Nanobody substitutions against a DUF3303 domain-containing protein

Target, a DUF3303 domain-containing protein from an Omnitrophica bacterium (possibly one domain of it): MWYWLLATAKAHATPETIAAKRHQWVAQGKDGELAKRCRTAQRYVVEGASPTKVLWLLDTDAPDAVQLITDHFGDLWDIEVVQVTPQSMAQAGPK

Starting binder, a 120-residue nanobody (VHH): DVQLVESGGGLVQPGGSLRLSCAASGDTISGYVLGWYRQAPGKQRELVATITPTGFKDYADSVKGRFTISRDNAKNTVYLQMNSLRPEDTAVYYCNAVTEVGRDDYDNYWGQGTLVTVSS

Predicted structure:
């Protein structure tokens, strides 16, 4: 199943606190735990956004994969989880 | 490479205090996010405190108001002052240093740990 996690930095978050949370994620080995649960896990920074925004794209069948992200980052980020289905850019008939 | 060596652990009664030190060698730590983590027997390692290069401090809720992280870049050392210690603070305490070395790439170093036992 495919998920977009749409994250907006909370008002109290700063570049420094955001970086510290990423360092803590690495220190705790959570990047490896996410990778074990996902066929795809990719983080994107939204360029020029104010407030700061990031996206995670996950392809996973593990419901706790989303929870790893929301439990760790939810104190600094407002996170919306959206289930999505990939579609071809090619023109498809009425289906 | 960074080598990290913790010291200051020991046996202390509930309500007591300890100061942990972590001496770094092999590189200057001024650009590193430094941290203390702890692992009780049979439990996962958990965050205790972190401090950024600019001095921003973050704490686990369980230690807020009792523990203080600090850094001394001139001595290449990070400290954890632990006050009002409780039996649940009993763990091996590990020093950690993390720095970004490229886009989404990190160097991550750990000490060997120092045992803190809080027992009546």
């Amino acid at each position: 199943m495919w998920y977009w996690l749409l994250a907006t930095a909370k008002a109290h978050a700063t570049p420094e606190t955001i970086a510290a949370k990423r360092h803590q994620w690495v220190a705790q080995g959570k990047d490896g735990e996410l990778a074990k649960r996902c066929r795809t896990a990719q983080r994107y920074v939204v360029e020029g956004a104010s407030p700061t925004k990031v996206l995670w794209l996950l392809d996973t069948d593990a419901p706790d994969a989303v929870q790893l992200i929301t439990d760790h980052f939810g104190d600094l980020w407002d996170i919306e989880v959206v289930q999505v289905t990939p579609q071809s850019m090619a023109q498809a008939g009425p289906k | 490479d960074v080598q990290l060596v913790e010291s200051g652990g020991g046996l202390v009664q509930p309500g007591g205090s300890l100061r942990l030190s972590c001496a770094a060698s092999g590189d200057t730590i001024s650009g590193y996010v430094l941290g203390w983590y702890r692992q009780a027997p049979g439990k996962q390692r958990e965050l205790v405190a972190t401090i950024t290069p600019t001095g921003f401090k973050d704490y686990a809720d369980s230690v807020k108001g009792r523990f203080t992280i600090s850094r001394d870049n001139a001595k290449n050392t990070v400290y954890l002052q632990m006050n009002s210690l409780r039996p649940e603070d009993t763990a091996v305490y590990y020093c950690n240093a993390v720095t970004e070395v490229g886009r989404d790439d990190y160097d991550n170093y750990w000490g060997q740990g120092t045992l803190v036992t809080v027992s009546s």

The site is a helical surface of the target made of E16, T17, A19, A20, R22, H23, Q24, V26, A27 and Q28. Numbering is sequential along each chain and follows no antibody scheme. All structures and outcomes here are model predictions, so experiments could tell a different story about binding.

In the starting complex, the binder's CDR1 touches target H23 through V33. In CDR2, F56 lies against target E16 and T17, while T50 and D58 hydrogen bond to target Q24. CDR3 covers target H23, V26 and A27 with V98, Y106 and N108, and its D104 forms a salt bridge with target R22. Framework residues Y37, L47 and W110 add packing around target Q24, A27 and Q28. Every substitution is in the binder, and each variant is built on and compared with the running best, which begins as the starting design.

Variant 1. T52S in CDR2 is combined with V98A in CDR3, and the pair is inferior by the score. In the starting design, T52 only grazes target E16 and A20, while V98 rests against target H23 and A27. Both substitutions remove carbon from the interface, and the variant has no reliable pose. Lost packing at position 98 is a plausible cause, but the two effects cannot be separated. The starting design stays.

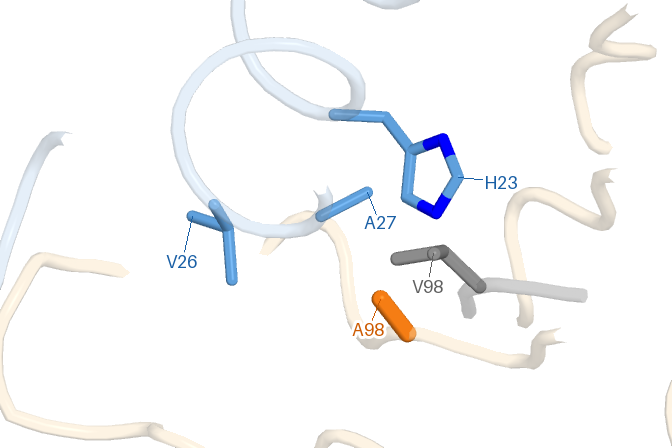
V98A beside target H23, V26 and A27, with the old side chain in gray, the new one in orange and target residues in blue. In every panel, a dashed line is a polar contact in that particular model; only those that persist from model to model count as bonds in the text.

Variant 2. F56L, in CDR2, is superior by the score. The phenylalanine lies against target E16 and T17, whereas the leucine touches only E16. The contact list gets shorter, so it does not explain the gain. One possibility is that a smaller, branched side chain lets the loop settle more comfortably against this end of the helix. F56L is carried forward into the running best.

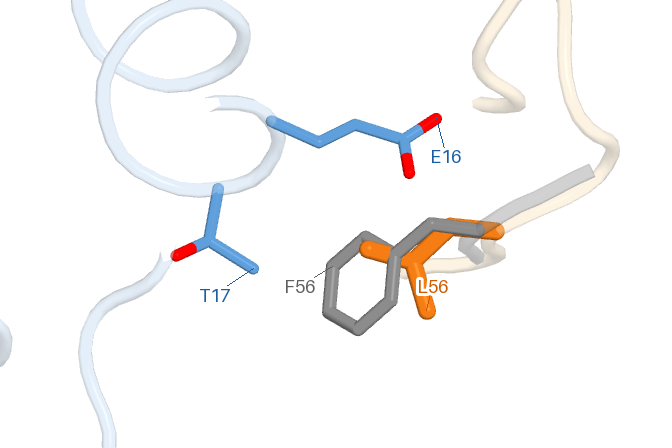
F56L with target E16 and T17.

Variant 3. D104Y, in CDR3, proves far inferior by the score. The aspartate makes the binder's salt bridge to target R22, and with tyrosine in its place the complex cannot be modelled with confidence. Tyrosine is neutral and much bulkier, so the likely cost is the loss of a well-placed negative charge opposite the arginine. D104 is retained.

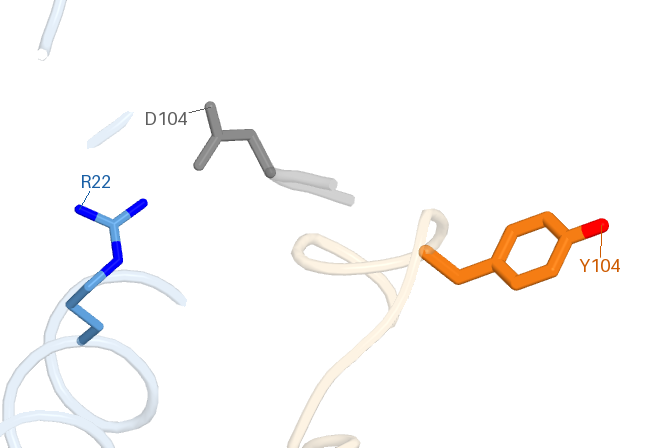
D104Y and target R22, with the variant laid onto the earlier design's pose.

Variant 4. T52R and V98Y go in together, and by the score the result is far inferior. In the running best, T52 hydrogen bonds to target E16 and packs against it, and V98 touches target H23, V26 and A27. Two short side chains become large ones, and no dependable pose emerges. Crowding at either position could be responsible, and neither substitution is kept.

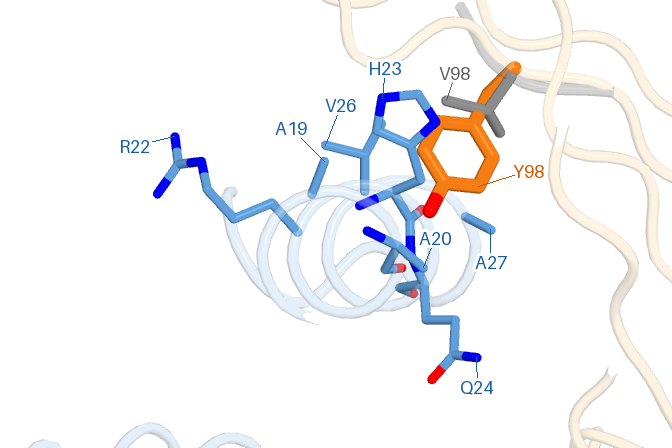
V98Y overlaid on the earlier pose, near target residues including H23, V26 and A27.

Variant 5. V98W on its own is far inferior by the score. Valine fits against the ring of target H23 and the small nonpolar side chains of V26 and A27, while the tryptophan variant has no trustworthy placement. Tryptophan offers more hydrophobic surface, but that helps only where there is room for it. The space here appears too tight for an indole ring, and valine stays.

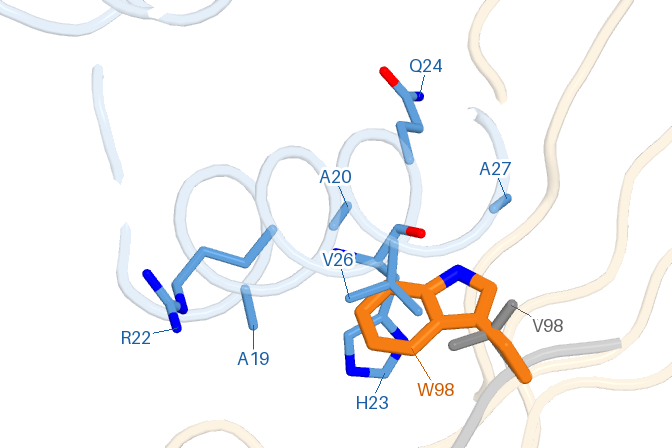
V98W placed on the earlier pose, with the target stretch around H23, V26 and A27.

Variant 6. With V98T, the design is far inferior by the score. Threonine has nearly the shape of valine, with a hydroxyl in place of one methyl, yet the packing against target H23, V26 and A27 gives way to an uncertain pose. Bulk is an unlikely explanation this time. Taken with the earlier substitutions, the result suggests that position 98 needs to be nonpolar as well as compact, perhaps because a covered hydroxyl finds no partner. The running best is unchanged.

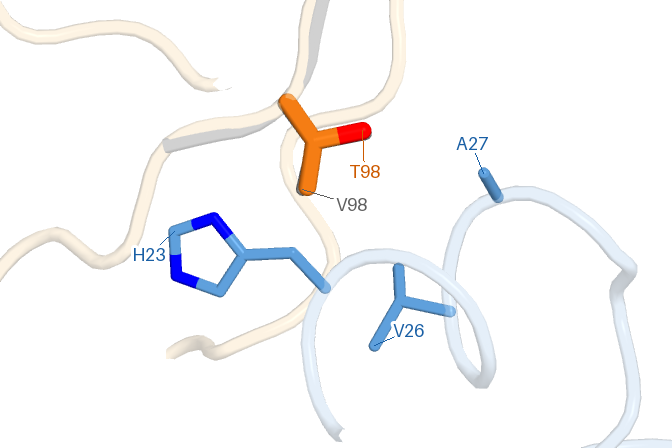
V98T against target H23, V26 and A27, shown on the earlier pose.

Variant 7. N96V, at the base of CDR3, comes out far inferior by the score. The asparagine only brushes target A27, yet the valine variant cannot be placed reliably. So slight a contact does not account for the loss. N96 may help shape the loop through its polar amide, which valine lacks, and it remains in the design.

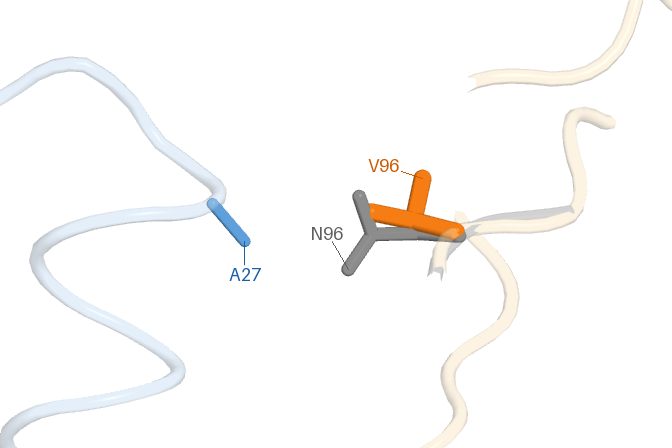
N96V and target A27, superimposed on the earlier pose.

Variant 8. T50K in CDR2 is paired with Y106L in CDR3, giving a design far inferior by the score. T50 hydrogen bonds to and packs against target Q24. Y106 lies on target H23 and V26 and, in the running best, also hydrogen bonds to R22. Lysine brings length and charge to a short-range polar contact, while leucine gives up both the aromatic ring and its hydroxyl. No convincing pose results, either change could be the cause, and both are dropped.

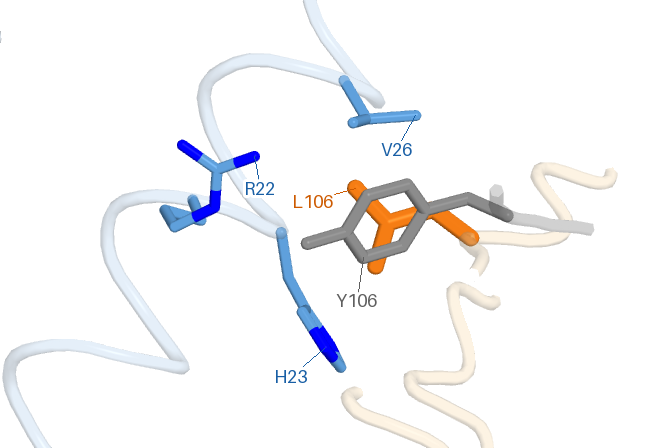
Y106L set on the earlier pose, beside target R22, H23 and V26.

Variant 9. L56M is tested alone and is far inferior by the score. Leucine packs against target E16, but the methionine variant yields no reliable complex. The two residues are similar in size and both hydrophobic, so those properties seem insufficient here. The branched, less flexible shape of leucine may be what matters, and L56 is kept.

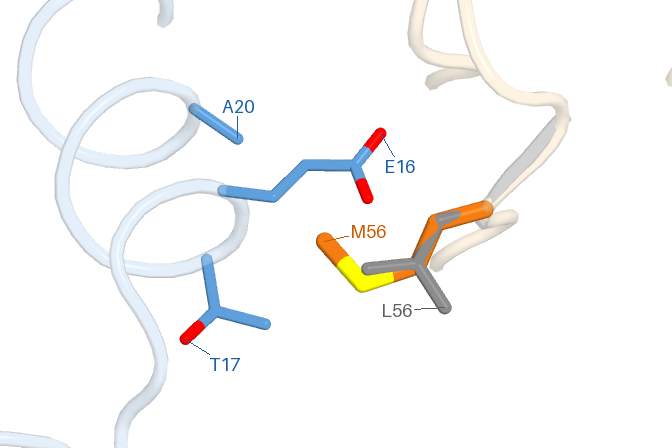
L56M near target E16, T17 and A20, overlaid on the earlier pose.

Variant 10. Two CDR3 substitutions, T99S and Y106L, together make the design far inferior by the score. T99 has only a glancing contact with target H23, whereas Y106 engages target R22, H23 and V26. The variant's pose is uncertain. Y106L is common to this variant and variant 8, which casts suspicion on removing the tyrosine, although it is not isolated in either. Both original residues stay.

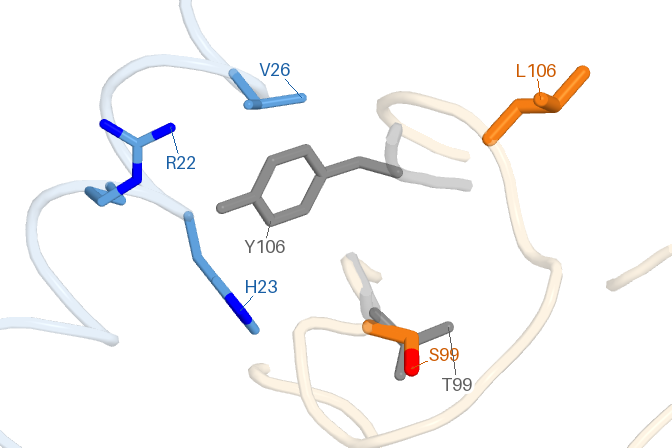
Y106L and T99S on the earlier pose, with target R22, H23 and V26.

Variant 11. T54S, in CDR2, gives a design that is superior by the score. Threonine both hydrogen bonds to target E16 and packs against it. Serine keeps the hydrogen bond and loses the packing along with the methyl group. The hydroxyl therefore looks like the useful part, and a smaller residue may let it meet the glutamate more easily. T54S joins F56L in the running best.

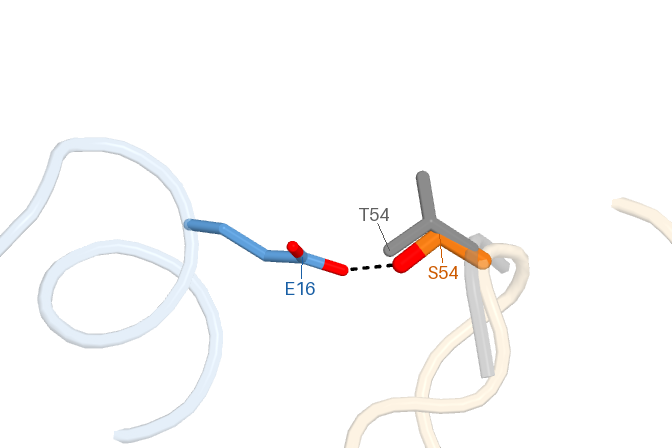
T54S next to target E16.

Variant 12. For N108W, in CDR3, the outcome is far inferior by the score. In the running best, the asparagine hydrogen bonds to the backbone of target V26, and the tryptophan variant has no dependable pose. Reaching a backbone group requires a close approach, which suits a small amide. A large rigid ring probably cannot reproduce that geometry and may crowd the helix. N108 is retained.

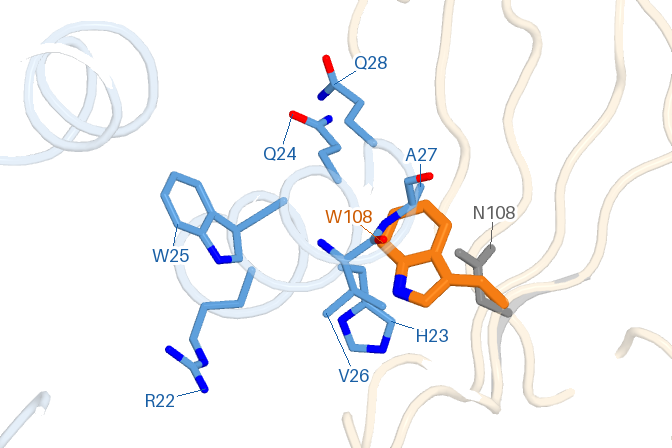
N108W laid onto the earlier pose, alongside target R22 through Q28.

Variant 13. D104E ranks as far inferior by the score. Glutamate keeps the negative charge that aspartate presents to target R22 and adds just one methylene, yet the complex can no longer be modelled confidently. Read alongside D104Y, this suggests that the salt bridge depends on reach as well as charge, or that aspartate also supports the shape of the loop. The aspartate stays.

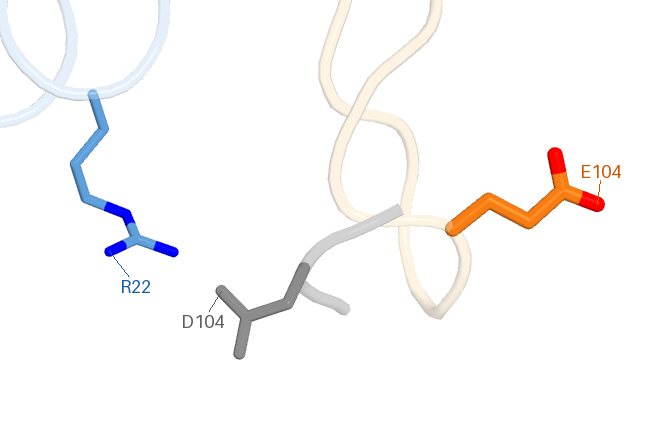
D104E facing target R22, shown on the earlier pose.

Variant 14. T52R, now without V98Y, is far inferior by the score. Threonine hydrogen bonds to and packs against target E16, while the arginine variant lacks a credible pose. Arginine could in principle pair with a glutamate, but it is probably too long for a position this close to the helix. This substitution is enough by itself to cause a large loss, so variant 4 says little about V98Y. T52 remains.

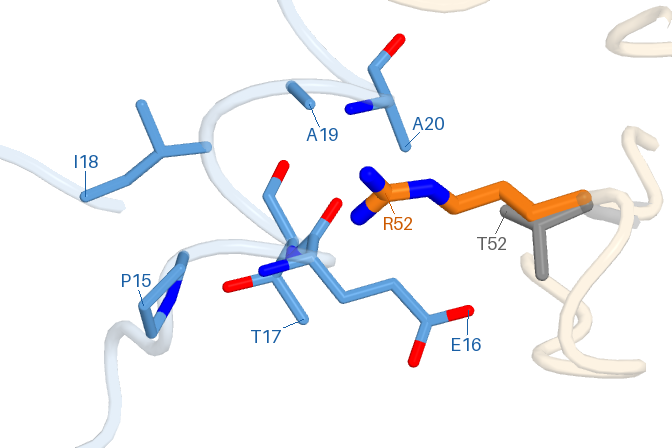
T52R superimposed on the earlier pose, with target P15 through A20.

Variant 15. T52N and L56D, both in CDR2, are together far inferior by the score. In the running best, T52 holds its hydrogen bond to target E16, and L56 touches both E16 and T17. The variant cannot be positioned with confidence. Aspartate puts a negative charge beside the target's glutamate, and asparagine changes the geometry of the hydrogen bond donor. Either could hurt, and neither is carried forward.

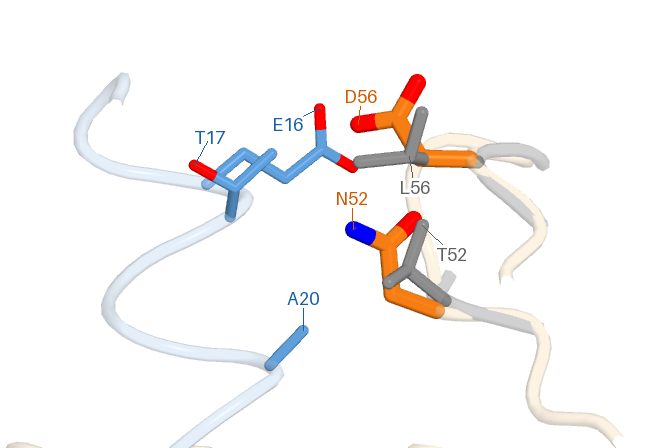
L56D and T52N overlaid on the earlier pose, near target E16, T17 and A20.

Variant 16. T50N is combined with L56F, a return to the starting residue, and by the score the pair is far inferior. N50 keeps the hydrogen bond and packing that threonine makes with target Q24. F56 touches target T17 but lacks leucine's contact with E16. The direction agrees with variant 2, although these modest contact changes do not explain the size of the loss, and T50N may share in it. The running best stands.

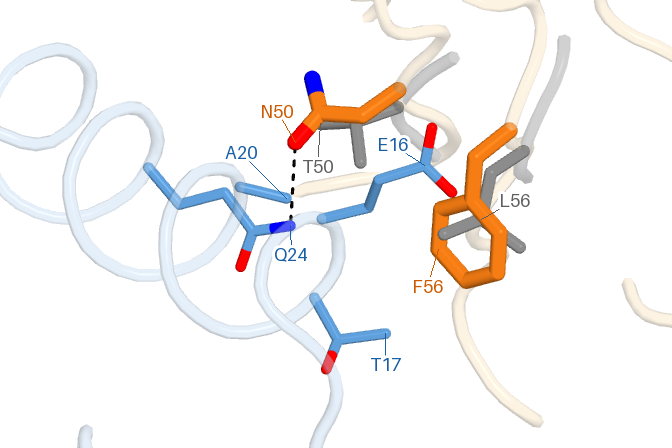
L56F and T50N with target E16, T17, A20 and Q24.

Variant 17. L56R in CDR2 plus E100Q in CDR3 is far inferior by the score. L56 lies against target E16 and T17, while E100 hardly reaches target H23. Although arginine offers a charge opposite to that of E16, no reliable pose is found. Losing leucine's compact packing would fit the other results at position 56, but removing the charge at position 100 could also matter. Both substitutions are set aside.

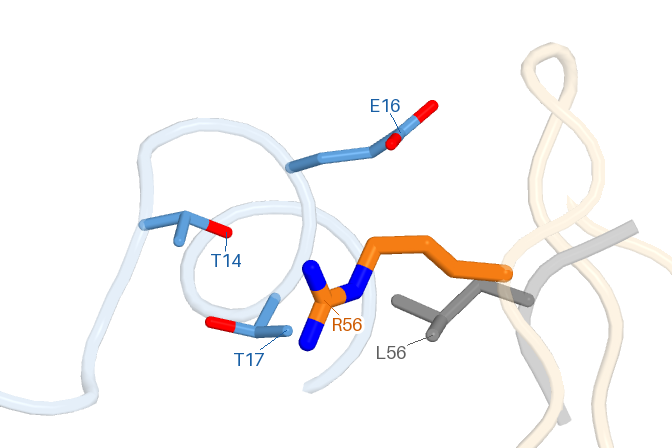
L56R with target T14, E16 and T17.

Variant 18. V33F in CDR1 and R103K in CDR3 are introduced together, and the variant is superior by the score. Valine touches only target H23, whereas phenylalanine spreads over A19, A20 and H23. The small alanine side chains plausibly leave room for a ring to lie against the helix. Position 103 makes no persistent target contact as either arginine or lysine, and elsewhere L56 loses its contact with target T17. The contacts point to V33F as the source of the gain, though it is not tested alone. Both substitutions are carried forward.

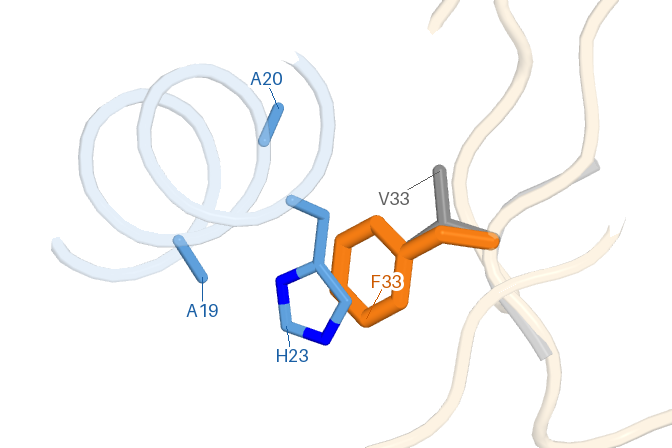
V33F with target A19, A20 and H23.

Variant 18 is the overall best, carrying V33F, T54S, F56L and R103K. It is far superior to the starting design by the score, and its interface is predicted with moderate confidence.

Final sequence: DVQLVESGGGLVQPGGSLRLSCAASGDTISGYFLGWYRQAPGKQRELVATITPSGLKDYADSVKGRFTISRDNAKNTVYLQMNSLRPEDTAVYYCNAVTEVGKDDYDNYWGQGTLVTVSS

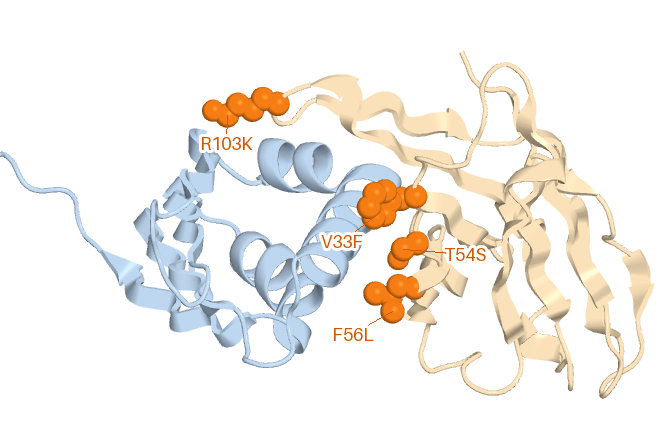
The whole final complex, with the target in pale blue, the binder in pale orange and the side chains that differ from the start as orange spheres.

The predictions favor a binder that follows this helical surface with closely fitted side chains. Around target E16, they favor short hydroxyl residues, T52 and S54, for hydrogen bonding and a branched leucine at position 56 for packing. Over target A19, A20 and H23, they accommodate an aromatic ring at position 33, with the caveat that it arrives together with K103. Target Q24 is met by hydrogen bonds from T50 and D58 and by packing from L47.

Along the rest of the site, the predictions favor a compact, nonpolar valine at position 98 against target H23, V26 and A27, aspartate at 104 opposite target R22, and asparagine at 108 to reach the backbone of target V26 and A27. Y106 covers target H23 and V26, though the evidence for keeping it comes only from paired substitutions. Framework Y37 and W110, which are not varied, complete the packing at target A27, with Y37 also reaching Q28.

The predictions disfavor tryptophan at 98 or 108, arginine at 52, tyrosine at 104 and valine in place of the lightly contacting N96. They also warn against assuming that a similar residue will do, since V98T, D104E and L56M each bring a large loss. Length, shape and polarity all appear to matter on this target, and the only enlargement found in a favored variant lies over the two alanines, A19 and A20.